# Tuning an antibody against a ParE-like toxin

The target is a ParE-like toxin from an Anaeroplasma type II ParDE toxin-antitoxin system: MIYSYELTDLVIKDIDDTLNYISNKLCNKKAAIDLMNNIEACINNICAFPLSYSNCNYYLIKDDSIRHAVIKNYILVFKIYDNKIIFLRFKYSKQNKIL

The starting binder is an antibody Fv: VH: QVQLVQSGAEVKKPGSSVKVSCKASGGTFDRAVFGWVRQAPGQGLEWVGSVRALIDYANYARKFQGRVTITADKSSNIAYMELTSLRFEDTAVYYCARLRRYRSSDYSDDDEDNTEVWGQGTTVTVSS VL: QSALTQPPSASGSPGQSVTISCTGTYNDIGYYNQVSWYQQHAGKVPKLMIFEVSKRPSGVPDRFSGSKSGNTASLTVSGLQAEDEADYYCSSRKPLSGAGVFGGGTKLTVL

The site spans two helical stretches of the target, D9 to N24 and K29 to A48, plus the N-terminal segment from I2 to L7. It mixes hydrophobic side chains with acidic ones such as D16 and E40.

Every structure and outcome here is a computer prediction, and none has been measured. Each candidate is built from and compared with the reference, the best design so far. Numbering runs sequentially along each antibody chain.

## 1. Light-chain Q34

Problem: What does light-chain Q34→N do in CDR-L1?

Solution: The prediction stays about level. Neither amide holds a steady contact with the target, so the starting design remains the reference.

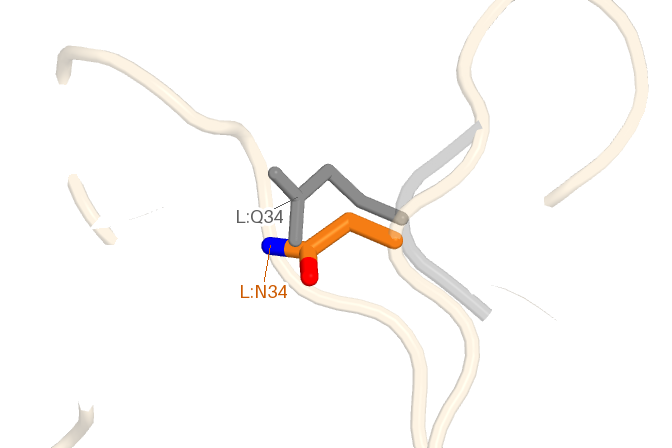
Light-chain Q34→N, with the old side chain gray and the new one orange; target residues, blue in these close-ups, are too distant to appear here. Only one of the repeated predictions is pictured each time, with dashes for its possible hydrogen bonds; a bond that most other predictions lack is treated as absent in the text.

## 2. Three loops

Problem: How do heavy-chain D56→A (CDR-H2), heavy-chain D106→E (CDR-H3) and light-chain S97→A (CDR-L3) fare together?

Solution: The candidate comes out behind in the prediction and is dropped. Light-chain A97 keeps the backbone hydrogen bond to target E40 but lacks the hydroxyl that made a second one. That loss is a plausible cause, since both aspartates only graze the target, but it is not tested alone.

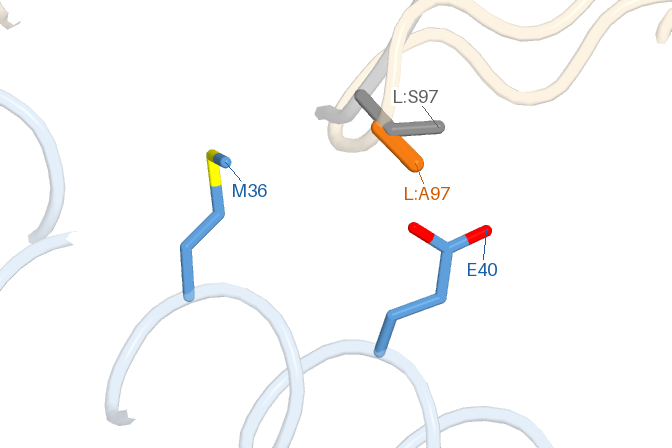
Light-chain S97→A beside target M36 and E40.

## 3. Heavy-chain Y102

Problem: What follows from heavy-chain Y102→L in CDR-H3?

Solution: Predicted binding hardly changes, and the reference stays. Tyrosine hydrogen-bonds to the backbone of target Y5 and rests against E6, L7 and I12. Leucine keeps only L7, which suggests the other contacts bring little net benefit.

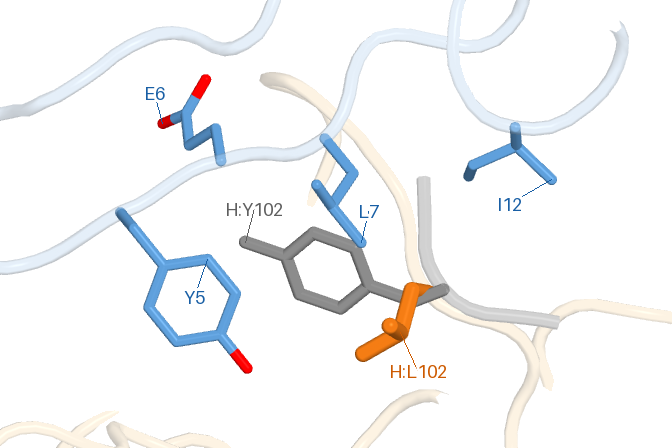
Heavy-chain Y102→L with target Y5, E6, L7 and I12.

## 4. Heavy-chain Y102 again

Problem: And what follows from heavy-chain Y102→G?

Solution: The modelled interaction gets stronger, making this the reference. Glycine only brushes target I12, but heavy-chain R103 moves its salt bridge from target D9 to E6, and light-chain N33 now meets target Y5. Removing bulk may let the surrounding loops settle more favorably.

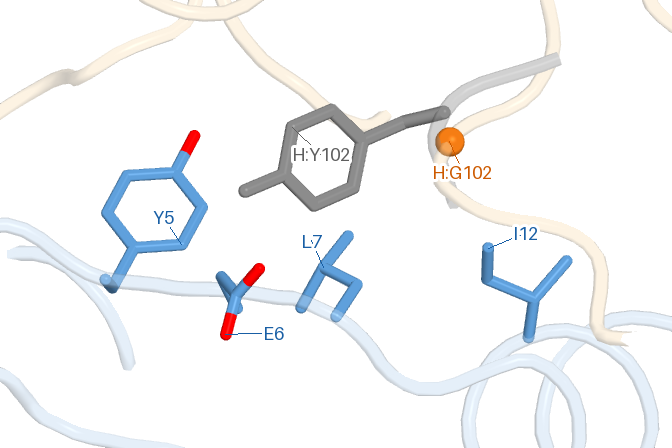
Heavy-chain Y102→G with target Y5, E6, L7 and I12.

## 5. Light-chain N33

Problem: What happens with light-chain N33→L in CDR-L1?

Solution: This is a better predicted binder and becomes the reference. Asparagine lies against target S4 and Y5, whereas leucine bridges Y5 to N44 and C47 on the helix. A branched, nonpolar side chain probably suits the space between strand and helix. Next door, light-chain Q34 gains a hydrogen bond to the backbone of target Y5.

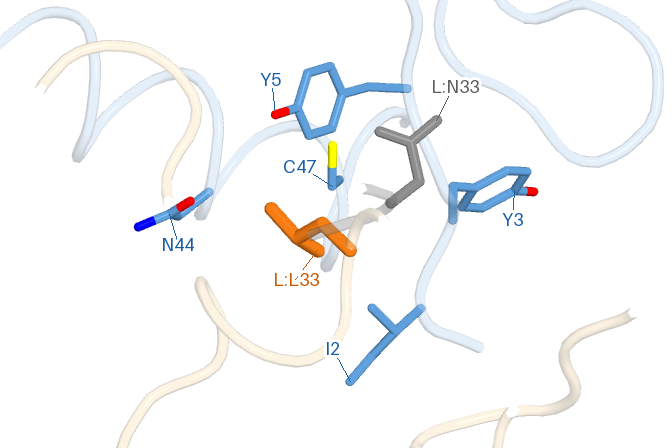
Light-chain N33→L near target Y5, N44 and C47, with the old binder laid onto the new pose.

## 6. Heavy-chain R103

Problem: How does heavy-chain R103→F fare in CDR-H3?

Solution: The prediction barely moves, so arginine stays. By now its only steady contact is a backbone-to-backbone hydrogen bond with target L7. Phenylalanine loses that bond and skims target E6, L7 and D9, apparently at little cost.

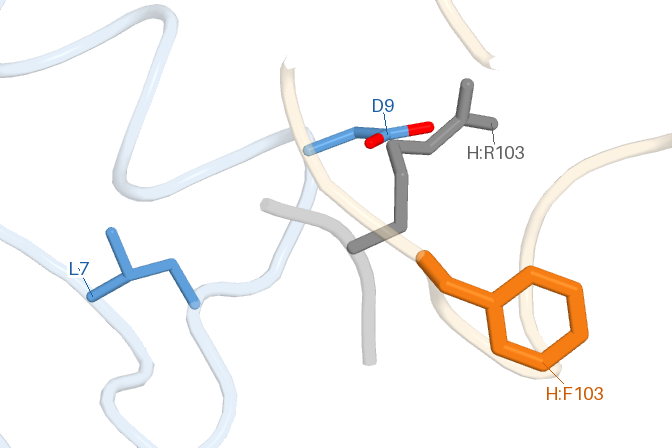
Heavy-chain R103→F near target L7 and D9.

## 7. CDR-H2 and two light-chain loops

Problem: What comes of heavy-chain R52→Y (CDR-H2) with light-chain G30→E (CDR-L1) and K94→T (CDR-L3)?

Solution: The candidate comes out ahead in the prediction, and all three mutations carry forward. Heavy-chain Y52 replaces a salt bridge to target D16 with a hydrogen bond and adds packing against L19 and M36. Light-chain E30, like the glycine, only grazes target N44, while T94 has less contact with target E40 than lysine had. Tyrosine seems suited to a spot that is part polar and part greasy, but the gain belongs to the trio.

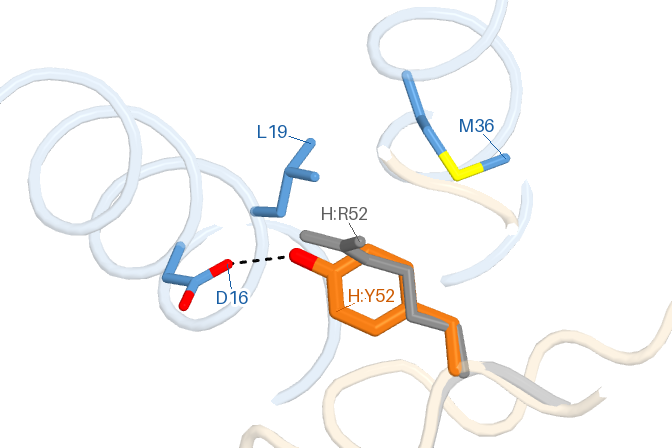
Heavy-chain R52→Y with target D16, L19 and M36.

## 8. Heavy-chain S105

Problem: What does heavy-chain S105→Y do in CDR-H3?

Solution: Modelled binding is about the same, and the mutation is not kept. Neither serine nor the much larger tyrosine steadily reaches the target.

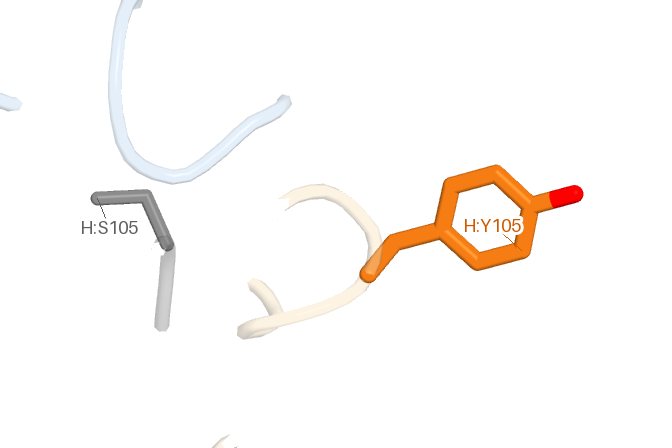
Heavy-chain S105→Y, with the old binder laid onto the new pose and no target residue close enough to draw.

## 9. CDR-H2 and CDR-L3

Problem: How do heavy-chain I55→Q and light-chain P95→W and L96→M fare together?

Solution: The candidate falls far behind in the prediction and is discarded. In the reference, heavy-chain I55 covers target L19, S23 and I33, light-chain P95 meets target Y5 and E40, and L96 sits among target I15, M36, I39 and E40. Disturbing several nonpolar contacts at once may be too much, but the model cannot place this variant reliably, so its contacts are unknown.

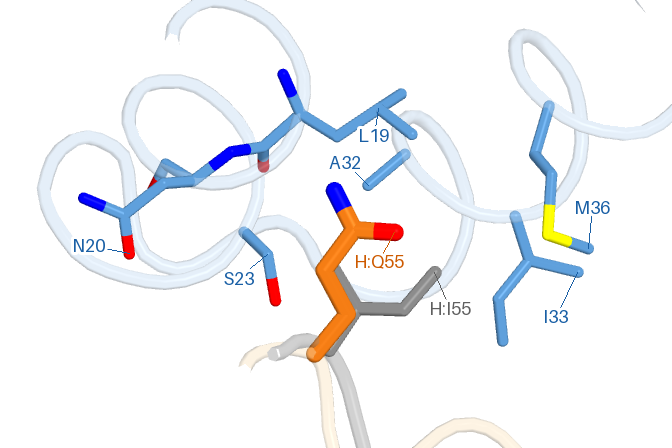
Heavy-chain I55→Q near target L19, S23 and I33, with the variant laid onto the earlier design's pose.

## 10. Heavy-chain S105 again

Problem: What about heavy-chain S105→G?

Solution: The prediction is essentially unchanged, and serine stays. Glycine makes only glancing contact with target D9, and the serine had no steady contact to lose.

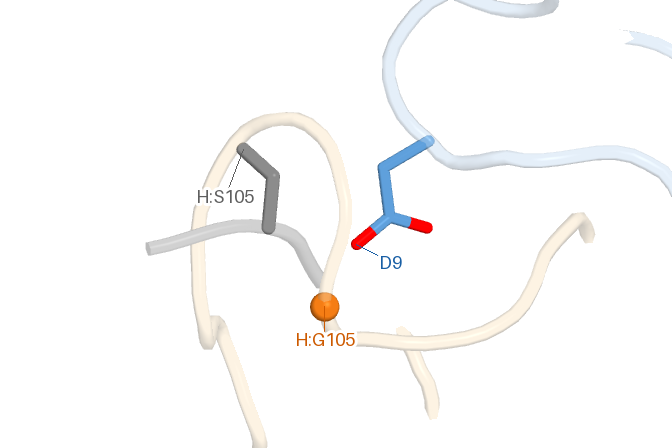
Heavy-chain S105→G near target D9.

## 11. Heavy-chain S105 revisited

Problem: And heavy-chain S105→F?

Solution: The candidate roughly ties with the reference in the prediction and is set aside. Phenylalanine merely brushes target D9. With tiny and aromatic residues faring alike, this position appears peripheral.

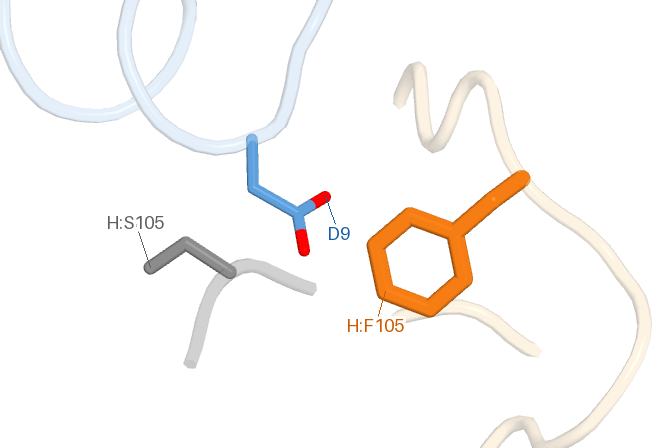
Heavy-chain S105→F near target D9, with the old binder laid onto the new pose.

## 12. Heavy-chain R103 again

Problem: What does heavy-chain R103→H do?

Solution: Predicted binding holds steady, as does the reference. Arginine now only skims target L7 and D9. Histidine makes a backbone hydrogen bond to D9, but an extra bond on this loop evidently need not bring a net gain.

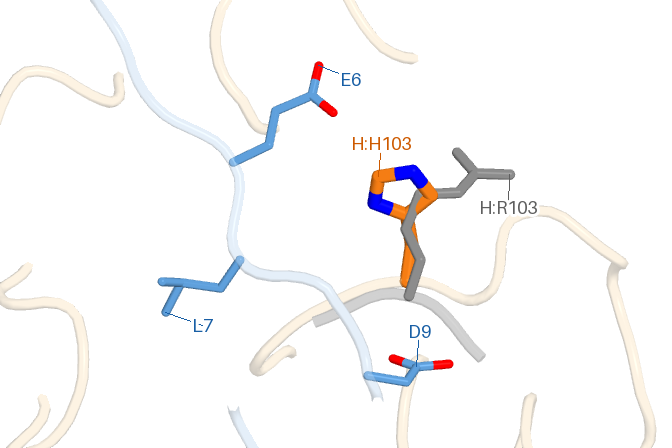
Heavy-chain R103→H near target E6, L7 and D9.

## 13. CDR-H2, CDR-L1 and CDR-L3

Problem: What results from heavy-chain L54→S with light-chain L33→H and P95→N?

Solution: The modelled interaction gets much weaker, and the candidate is dropped. Heavy-chain S54 gives up leucine's packing on target D16 and N20 and its backbone hydrogen bond to N24. Light-chain N95 keeps target Y5 but loses E40, while H33 keeps leucine's partners and adds target I2. All three swaps replace nonpolar residues with polar ones, a possible shared cause.

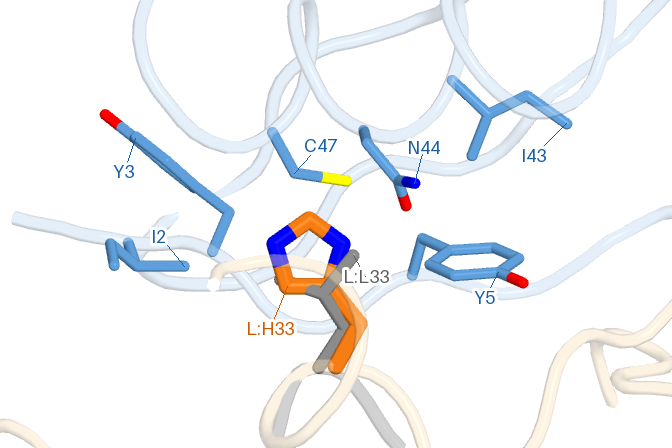
Light-chain L33→H among target I2, Y5, N44 and C47.

## 14. CDR-H2, CDR-L1 and CDR-L2

Problem: How does heavy-chain Y57→L fare alongside light-chain L33→F and E52→R?

Solution: This is a poorer predicted binder, so the reference stands. Heavy-chain L57 still covers target I33 and M36. Light-chain R52 turns a like-charge pairing with target E6 into a salt bridge, though light-chain K55 loses its own bridge to E6. Light-chain F33 no longer reaches target N44 or C47 and only grazes S4 and Y5. The ring may fit poorly there, but the mutations cannot be separated.

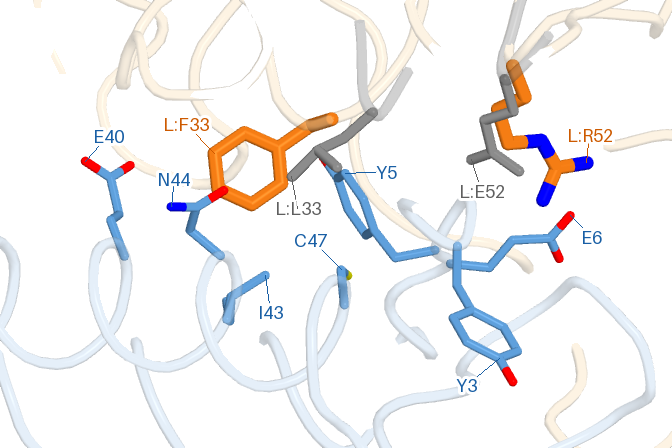
Light-chain L33→F and E52→R near target Y5, E6, N44 and C47.

## 15. CDR-H3, CDR-L1 and CDR-L3

Problem: What comes of heavy-chain R103→A with light-chain Y32→N and T94→I?

Solution: The candidate trails in the prediction and is not kept. Heavy-chain A103 picks up packing against target E6, and light-chain I94 against target E40. Light-chain N32, however, loses tyrosine's contact with target I2. Uncovering that hydrophobic residue may contribute, though no candidate tests it alone.

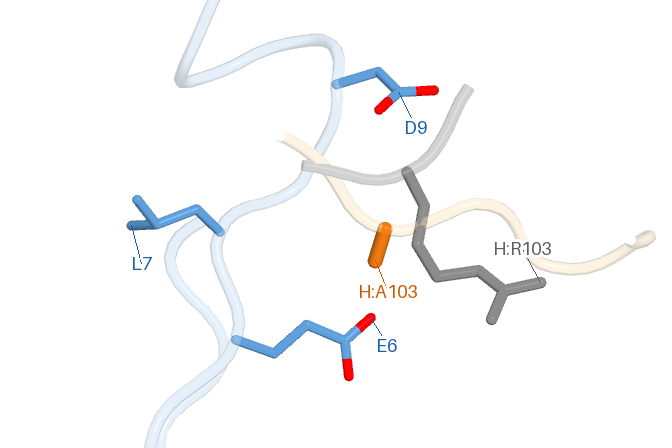
Heavy-chain R103→A near target E6, L7 and D9.

## 16. CDR-H2 and CDR-L1

Problem: What happens with heavy-chain A53→P and light-chain I29→V and Q34→N?

Solution: The modelled interaction is about as strong as before, leaving the reference in place. Heavy-chain position 53 has no steady target contact either way, and light-chain V29 loses touch with target I2. Light-chain N34 preserves glutamine's packing on target Y5 and the hydrogen bond to its backbone, so either amide appears to serve.

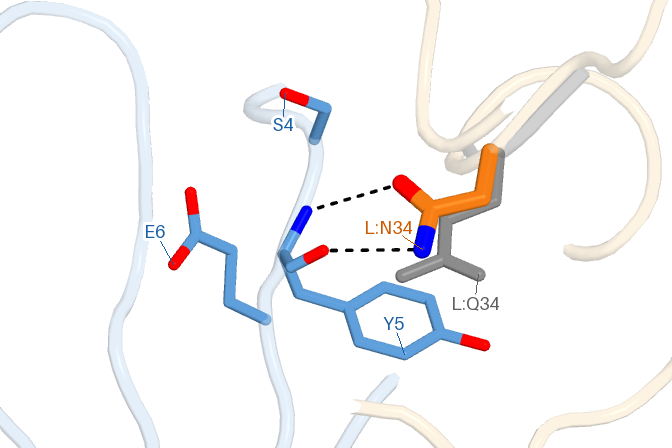
Light-chain Q34→N beside target S4, Y5 and E6.

## 17. Heavy-chain G102

Problem: What does heavy-chain G102→D do?

Solution: It makes little difference to the prediction, and glycine stays. Both residues only skim target L7, D9 and I12, so a short side chain seems tolerated, even a charged one.

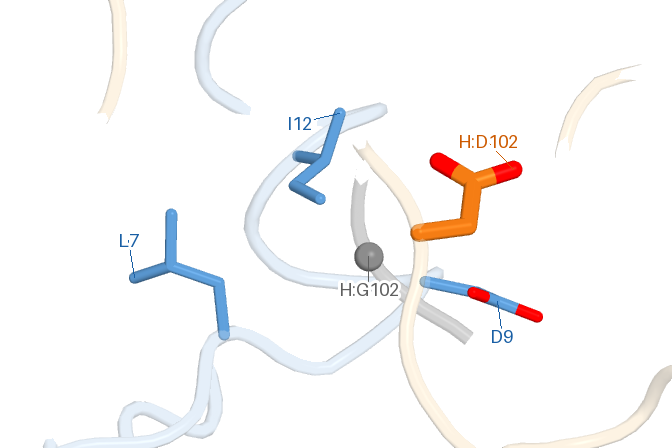
Heavy-chain G102→D near target L7, D9 and I12.

## 18. Light-chain L96

Problem: How does light-chain L96→R fare in CDR-L3?

Solution: This is a far poorer predicted binder, and leucine stays. Arginine still touches target M36 and E40, but it loses I15, I39 and the backbone hydrogen bond to E40, and forms no salt bridge. A long, charged side chain probably cannot fill this hydrophobic pocket.

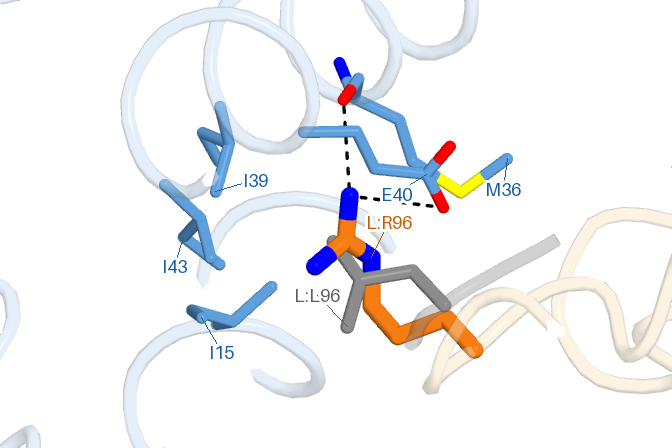
Light-chain L96→R among target I15, M36, I39, E40 and I43.

## What this target wants

Candidate 7 is the best design overall, far ahead of the start in the prediction and with a confidently modelled interface. It carries heavy-chain R52→Y and Y102→G, plus light-chain G30→E, N33→L and K94→T.

Its sequence is: VH: QVQLVQSGAEVKKPGSSVKVSCKASGGTFDRAVFGWVRQAPGQGLEWVGSVYALIDYANYARKFQGRVTITADKSSNIAYMELTSLRFEDTAVYYCARLRRGRSSDYSDDDEDNTEVWGQGTTVTVSS VL: QSALTQPPSASGSPGQSVTISCTGTYNDIEYYLQVSWYQQHAGKVPKLMIFEVSKRPSGVPDRFSGSKSGNTASLTVSGLQAEDEADYYCSSRTPLSGAGVFGGGTKLTVL

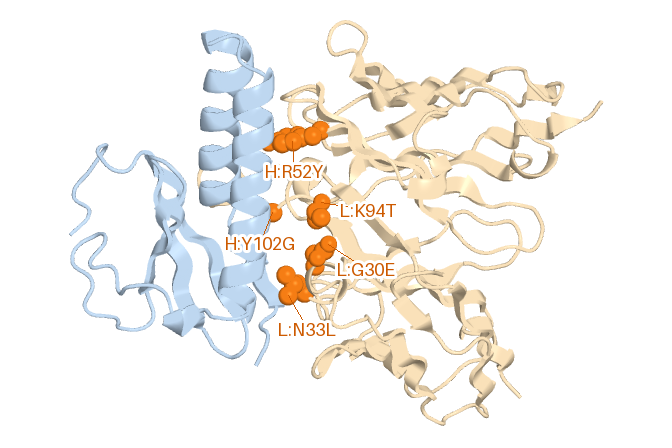
The final complex, with the target pale blue, the binder pale orange and side chains that differ from the start as orange spheres.

The predictions favor leucine at two light-chain positions: 96, against target I15, M36 and I39, and 33, between target Y5, N44 and C47. Both are supported by single mutations. On less direct evidence, they favor heavy-chain Y52, L54 and I55 along the target's D16 to S23 helical face, light-chain P95 against target Y5, and light-chain Y32 over target I2.

Polar contacts frame this packing. Heavy-chain R31 and R101 pair with target D16, light-chain S97 hydrogen-bonds to target E40, and an amide at light-chain 34 meets the backbone of target Y5.

In CDR-H3, the predictions favor a small residue at heavy-chain 102, while the single mutations tried at 103 and 105 matter little. They argue against arginine at light-chain 96 and against making several nonpolar contact residues polar at once, even on a target with so many acidic side chains.